The target was a Defence against restriction A C-terminal domain-containing protein, possibly a single domain of it. Its site combined exposed strands with neighbouring loops, one of them rich in proline.

Target sequence: MRYRYWFALRPPMPGAVPKRNLENVTSFGKRTYRYEVNREVWGYADYSEPLTDKEVAEYELVKGGEVHD

Starting binder, a nanobody of 117 residues: EVQLVESGGGLVQPGGSLTLSCAASGFFVRISEMAWYRQAPGKKRELVAYIEVDSPPFYMKSVKGRFTISRDNAKNSVYLQMNSLRAEDTAVYYCAADDDRGRPFYWGQGTLVTVSS

Backbone model:
């Protein structure tokens, strides 16, 4: 189980996300529309545990959802 | 003009080692945040490691302990030392930099690493 957060405002820059429990960072290379969040996004970061609301706000992420493989 | 040129990719056996280089121009590596991403066949481009100006390097779990990112400010270059290579490390490796706020990442052309017997 992974918790996905989207880069809507900023591209996925080095150091631009909380480091703990980080599983992956994926870049689309450009803004790309995603139905999951009904907006254009640069990519996403997945975590093994949910981020706090403070972390989401501080890093300007958009909360996505749970991702099952 | 910002340019990133990766080199050092090739064919290597499992358990082998390889050093990738990223020569930068148009900005100073010393004061920049730099990263390596990779794109395996059929997958999206994913972070491998990054190095910040004043913090220890950060490594994704899949490569921690095997890969080392470093920079050489005199040569304006960033390196990725890859040890204990595995088949799943097969990918095109991209150097990336962000030295401007609000702009997209700068990417190199990529260098192919193939890990196969």
């Amino acid at each position: 189980m992974r918790y996905r957060y989207w880069f809507a405002l900023r591209p996925p820059m080095p150091g631009a996300v909380p480091k703990r429990n980080l599983e992956n960072v994926t870049s689309f290379g450009k803004r790309t529309y995603r139905y999951e969040v009904n907006r254009e996004v640069w990519g996403y970061a997945d975590y093994s545990e949910p981020l706090t609301d403070k972390e989401v706000a501080e890093y300007e992420l958009v909360k996505g959802g749970e991702v099952h493989d | 003009e910002v340019q990133l040129v990766e080199s050092g990719g090739g064919l290597v056996q499992p358990g082998g080692s390889l050093t990738l280089s990223c020569a930068a121009s148009g900005f100073f590596v010393r004061i920049s945040e730099m990263a390596w991403y990779r794109q395996a066949p059929g997958k999206k481009r994913e972070l491998v490691a990054y190095i910040e100006v004043d913090s220890p390097p950060f490594y994704m779990k899949s490569v921690k302990g095997r890969f080392t990112i470093s920079r050489d400010n005199a040569k304006n270059s960033v390196y990725l030392q890859m040890n204990s290579l595995r088949a799943e490390d097969t990918a095109v490796y991209y150097c990336a930099a962000d030295d401007d706020r609000g702009r997209p990442f700068y990417w190199g052309q990529g260098t192919l690493v193939t890990v196969s017997s």

Every structure and binding outcome here came from computation, not from experiment. Residues were numbered sequentially along each chain, not by an antibody scheme.

In the starting model, the binder's framework residues Arg45 and Leu47 paired backbone to backbone with target Ser27 and Val25, while the CDRs covered the target's Pro12 to Gly15 stretch and Lys19. Each variant was built on the template, meaning the best design up to that point.

R103L/P104W in the binder was likely on par with the template. In CDR3, Leu103 only brushed target Pro11 and Trp42, much as arginine had brushed Pro11. Binder Pro104 had rested against target Trp42, whereas the larger tryptophan merely grazed Pro11, so the added bulk found no firm partner. The template was unchanged.

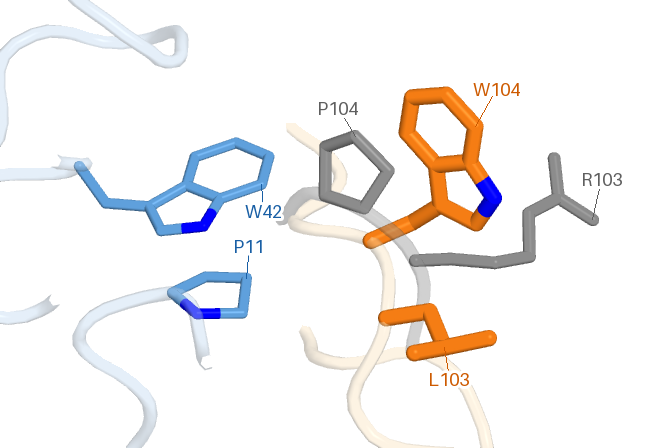
R103L/P104W is shown with old side chains in gray, new ones in orange, and target Pro11 and Trp42 in blue. In every panel, a dashed line is a polar contact in that particular model; the description keeps to bonds found in a majority of the models.

With R103L/F105M, predicted binding improved. Binder Phe105 had lain against target Pro12, Met13 and Pro14, and the flexible methionine settled further along, on Pro11, Pro12 and Met13. Leu103 made no lasting contact, while binder Glu52 gained a hydrogen bond to the backbone of target Gly15. Met105 seemed the likelier contributor, though it was not tested alone. Both mutations were carried forward.

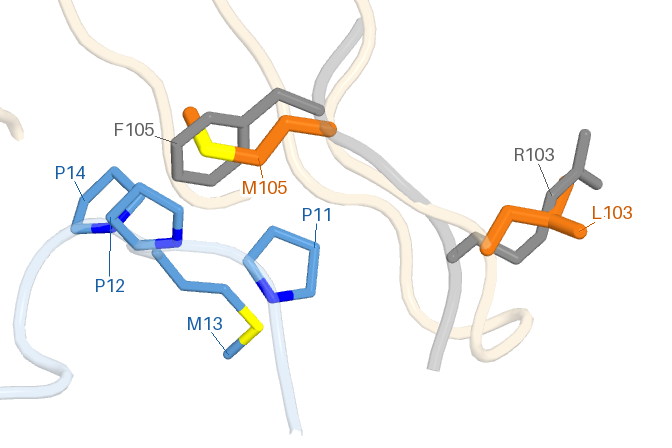
R103L/F105M is shown beside target Pro11, Pro12, Met13 and Pro14.

Introducing E33Y was predicted to lower binding. This CDR1 position sat against target Pro14 with either side chain, so the ring added no new partner, and binder Glu52 lost its hydrogen bond to target Gly15. The tyrosine may have disturbed the fit around that loop. It was not kept.

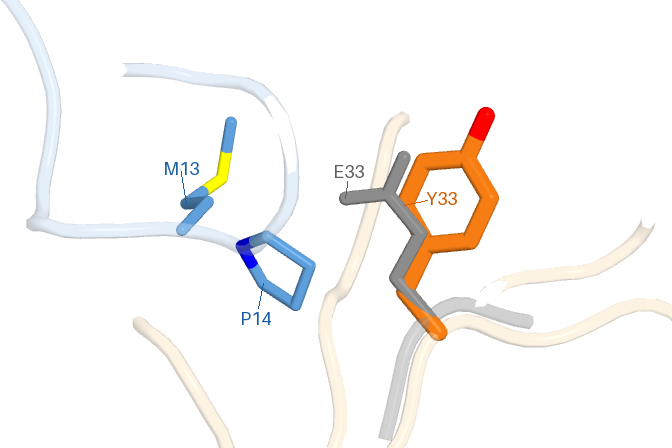
E33Y is shown beside target Met13 and Pro14.

Next to the template, the E52N/F58A variant was expected to bind far worse. In CDR2, Glu52 had bonded to the backbone of target Gly15, and Phe58 had covered target Lys19 and Leu22. The variant could not be placed reliably, so its contacts were unknown. Trimming a ring to a methyl group plausibly cost nonpolar packing, but the two effects could not be separated. Both mutations were dropped.

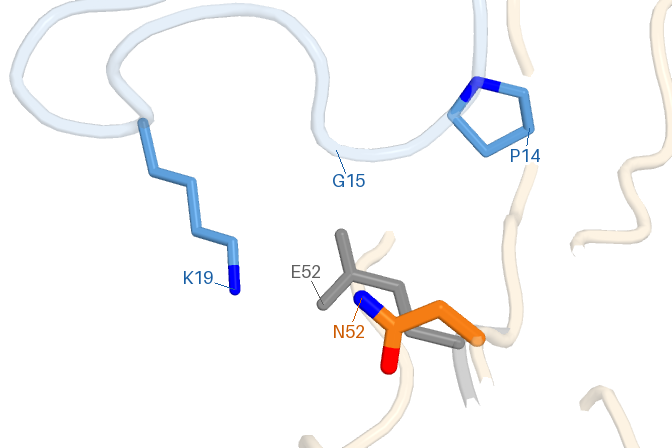
E52N is laid onto the template's pose, near target Pro14, Gly15 and Lys19.

I31L/D98W, when placed in the template, shifted modelled binding favorably. Position 31 in CDR1 had no stable contact before or after. In CDR3, Asp98 had met only target Met13, whereas tryptophan spread across Pro12, Met13 and Pro14. A broad aromatic face suits proline rings and methionine, which probably explained the gain, although the mutations came as a pair. Both entered the template.

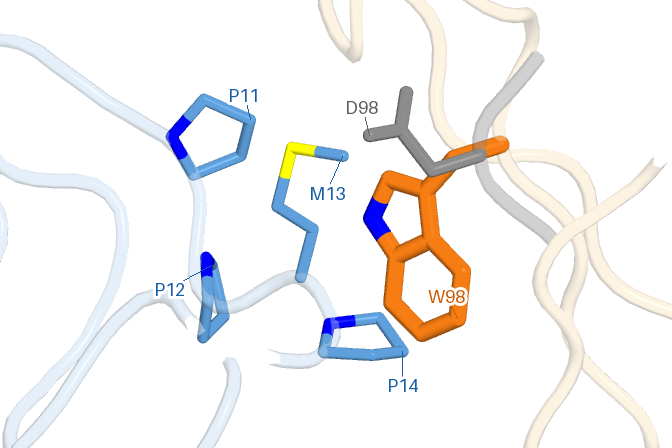
D98W is shown beside target Pro11, Pro12, Met13 and Pro14.

E33F/Y50E amounted to a predicted upgrade to binding. Binder Phe33 reached target Met13 as well as Pro14. In CDR2, Tyr50 had leaned on target Pro14 and Lys19; glutamate kept the proline contact and formed a salt bridge with the lysine. In effect, a negative charge left a nonpolar patch and another appeared beside a positive partner. Both mutations were retained.

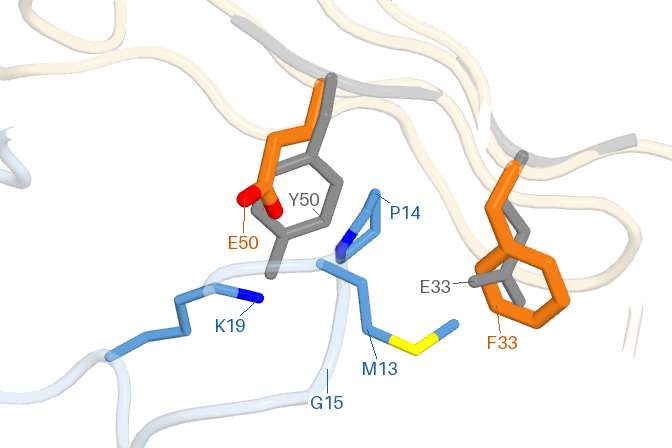
E33F/Y50E is shown with target Met13, Pro14, Gly15 and Lys19.

W98Y/L103R likely made a far poorer binder than the template. Tyr98 kept the tryptophan's contacts with target Pro12, Met13 and Pro14 and added a hydrogen bond to the Pro12 backbone. Binder Leu103 had by now settled against target Pro11 and Trp42, and arginine held only Pro11. A smaller ring and a charge in place of a nonpolar contact may both have cost something. The template stood.

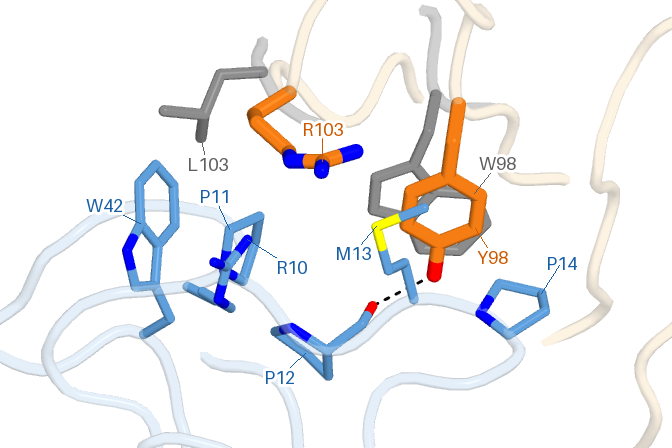
W98Y/L103R is shown with target Arg10 through Pro14 and Trp42.

As for M105D, computed binding improved. Binder Met105 was by then only skimming target Pro11, Pro12 and Ser27, and aspartate made similarly faint contact with Gly29 and Trp42. Elsewhere, binder Lys44 gained packing against target Tyr44. The local contacts did not explain the result well. Asp105 joined the template.

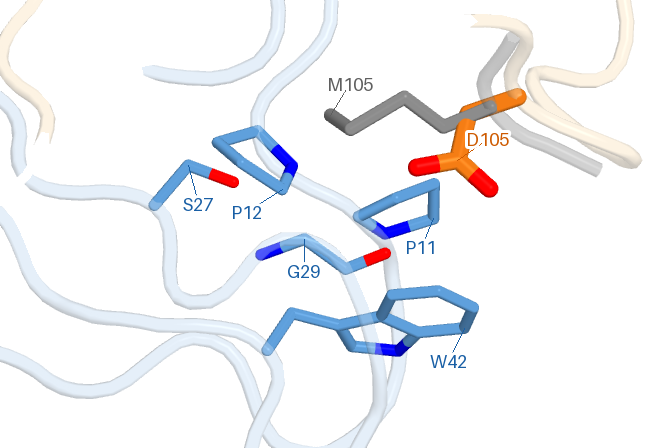
M105D is shown among target Pro11, Pro12, Ser27, Gly29 and Trp42.

Introducing F58N/D100W was predicted to lower binding sharply. The binder gave up the Phe58 ring over target Lys19 and Leu22, and received a bulky side chain where Asp100 of CDR3 had just grazed target Met13. No dependable arrangement of the complex emerged, so lost packing at position 58 was only a suspected cause. Neither mutation was kept.

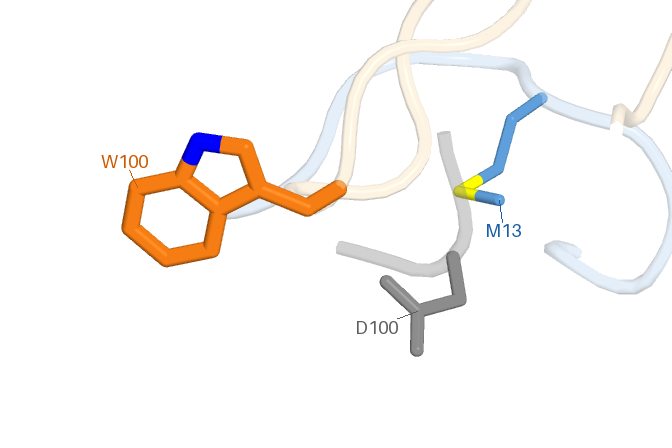
D100W is overlaid on the template's pose, near target Met13.

Compared with the template, the R101F/D105Y variant was modelled as binding worse. Binder position 101 traded a glancing contact with target Met13 for one with Arg10. Tyr105 did much more than aspartate had, packing against target Pro11 and Trp42 and hydrogen bonding to Ser27 and the Gly29 backbone. However, the target's Pro12 backbone lost its hydrogen bond from binder Tyr37 and took one from Trp98. The extra contacts may have come at the price of a shifted fit. The variant was set aside.

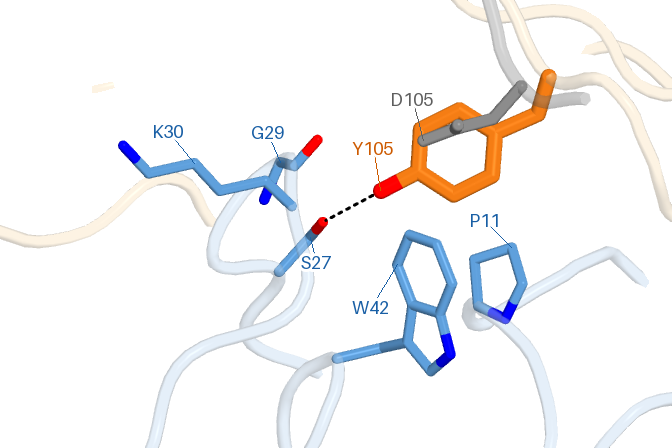
D105Y is shown among target Pro11, Ser27, Gly29, Lys30 and Trp42.

E50Y, placed in the template, shifted predicted binding very unfavorably. The restored tyrosine still touched target Pro14 and Lys19 but could not form the salt bridge. Binder Glu52 paired with Lys19 instead and left Pro14, while binder Phe33 lost target Met13 and Lys44 lost target Tyr44. This single reversion isolated the value of Glu50, which stayed, and suggested that it mattered which position supplied the charge.

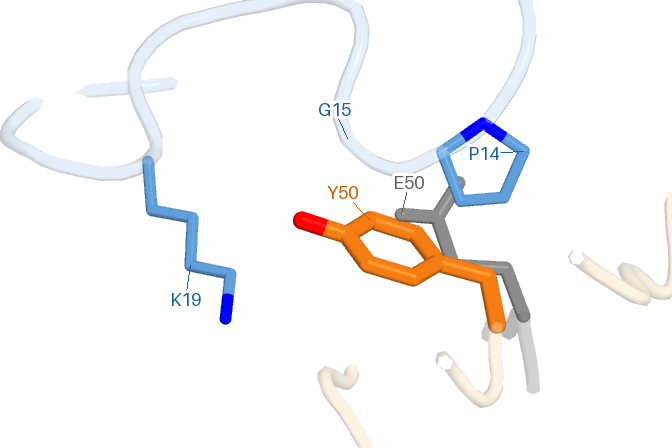
E50Y is shown beside target Pro14, Gly15 and Lys19.

W98Y on its own came out as a computed downgrade to binding. Binder Trp98 now lay on target Met13 and Pro14; tyrosine touched both, added Pro12 and bonded to its backbone, and binder Asp105 gained target Pro11. These contacts did not account for the loss, though the larger indole may have covered the loop more fully. Trp98 remained.

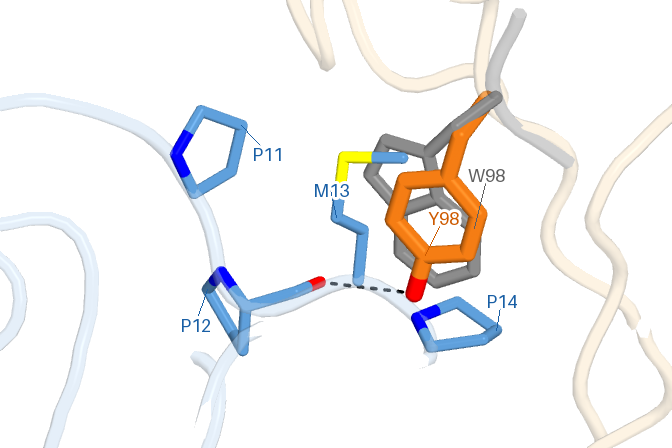
W98Y is shown beside target Pro11, Pro12, Met13 and Pro14.

F33V/F58R likely gave a much weaker binder than the template. Two binder rings were removed together, Phe33 from target Met13 and Pro14, and Phe58 from target Lys19 and Leu22. The model found no trustworthy placement. Valine may have been too short, and arginine may have been repelled by Lys19. The template was left as it was.

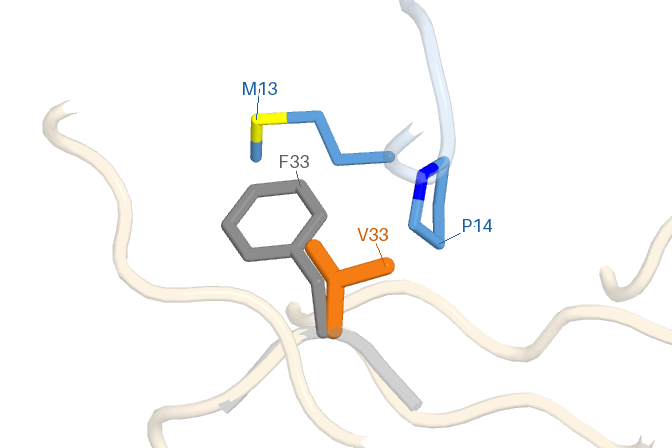
F33V is superimposed on the template's pose, near target Met13 and Pro14.

With E52N/F58D, predicted binding suffered heavily. Binder Glu52 had rested on target Pro14, whereas asparagine only brushed Pro14, Gly15 and Lys19. Asp58 kept target Lys19 but lost Leu22. The bond from binder Tyr37 to target Pro12 also vanished, as did the packing of binder Met60 on target Glu23 and of Leu103 on target Pro11, suggesting a general loosening. The pair was discarded.

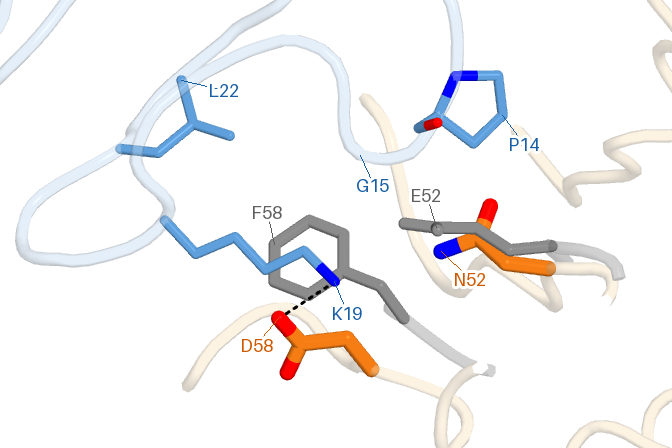
E52N/F58D is shown with target Pro14, Gly15, Lys19 and Leu22.

Introducing E50Y/F58D was expected to lower binding greatly. Binder Tyr50 again ceded the salt bridge with target Lys19 to Glu52, which left Pro14. Asp58 scarcely reached Lys19 and missed Leu22, and binder Tyr37 and Met60 again lost target Pro12 and Glu23, respectively. Since E50Y alone had been very costly, the share due to Asp58 was unclear. Neither was adopted.

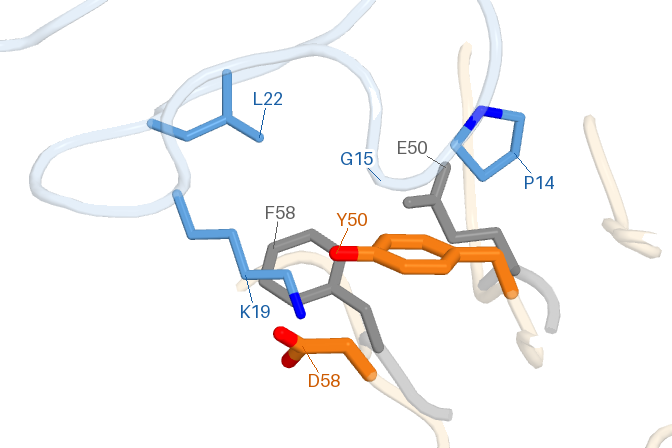
E50Y/F58D is shown with target Pro14, Gly15, Lys19 and Leu22.

Against the template, the W98V/D99M variant was predicted to bind far worse. Binder Trp98 had covered target Met13 and Pro14, while Asp99 had hardly met Met13. The variant's position on the target was too uncertain to read contacts from. Loss of the indole seemed the likelier cause, in line with W98Y, and the template was kept.

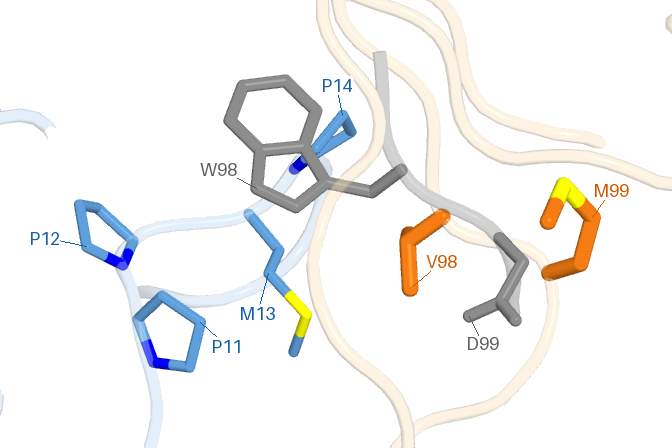
W98V/D99M is shown beside target Pro11, Pro12, Met13 and Pro14.

The best design overall was the template established by M105D, carrying I31L/E33F/Y50E/D98W/R103L/F105D relative to the start. It was predicted to bind far better than the starting nanobody, with a confidently modelled interface.

Final sequence: EVQLVESGGGLVQPGGSLTLSCAASGFFVRLSFMAWYRQAPGKKRELVAEIEVDSPPFYMKSVKGRFTISRDNAKNSVYLQMNSLRAEDTAVYYCAAWDDRGLPDYWGQGTLVTVSS

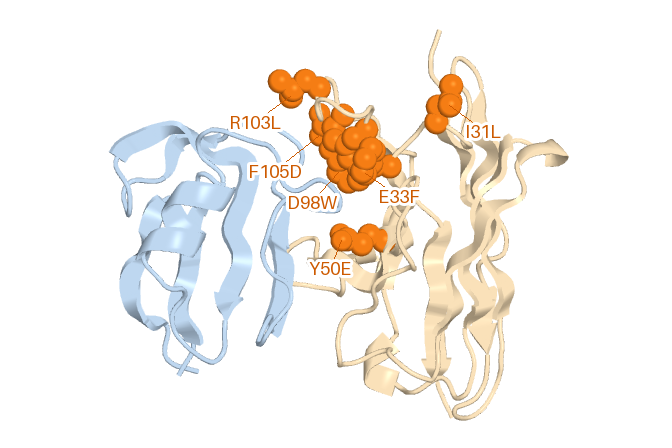
The whole final complex is shown with the target in pale blue, the binder in pale orange and side chains that differ from the start as orange spheres.

Taken together, the predictions favored a binder that laid aromatic surface over target Met13 and Pro14 and offered an acid to target Lys19. The firmest evidence was for binder Trp98 and Glu50, each of which beat tyrosine in a single mutation. The favored design also had nonpolar side chains at Phe33 on the same loop, Leu103 on target Pro11 and Trp42, and Phe58 on target Lys19 and Leu22. Every variant replacing Phe58 fared far worse, though each carried a second mutation. At binder position 105, aspartate was preferred to methionine despite making little contact.

The framework supplied the rest and was never varied: Arg45 and Leu47 paired with the target strand, Tyr37 bonded to the backbone of target Pro12, Lys61 bridged to target Glu23, and Lys44, Met60 and Trp107 packed alongside. The predictions argued against smaller side chains at binder position 98, tyrosine at 33 or 50, and probably small or polar residues at 58. They also gave no reason to chase extra hydrogen bonds, since variants that added them through tyrosine at 98 or 105 were still expected to bind less well.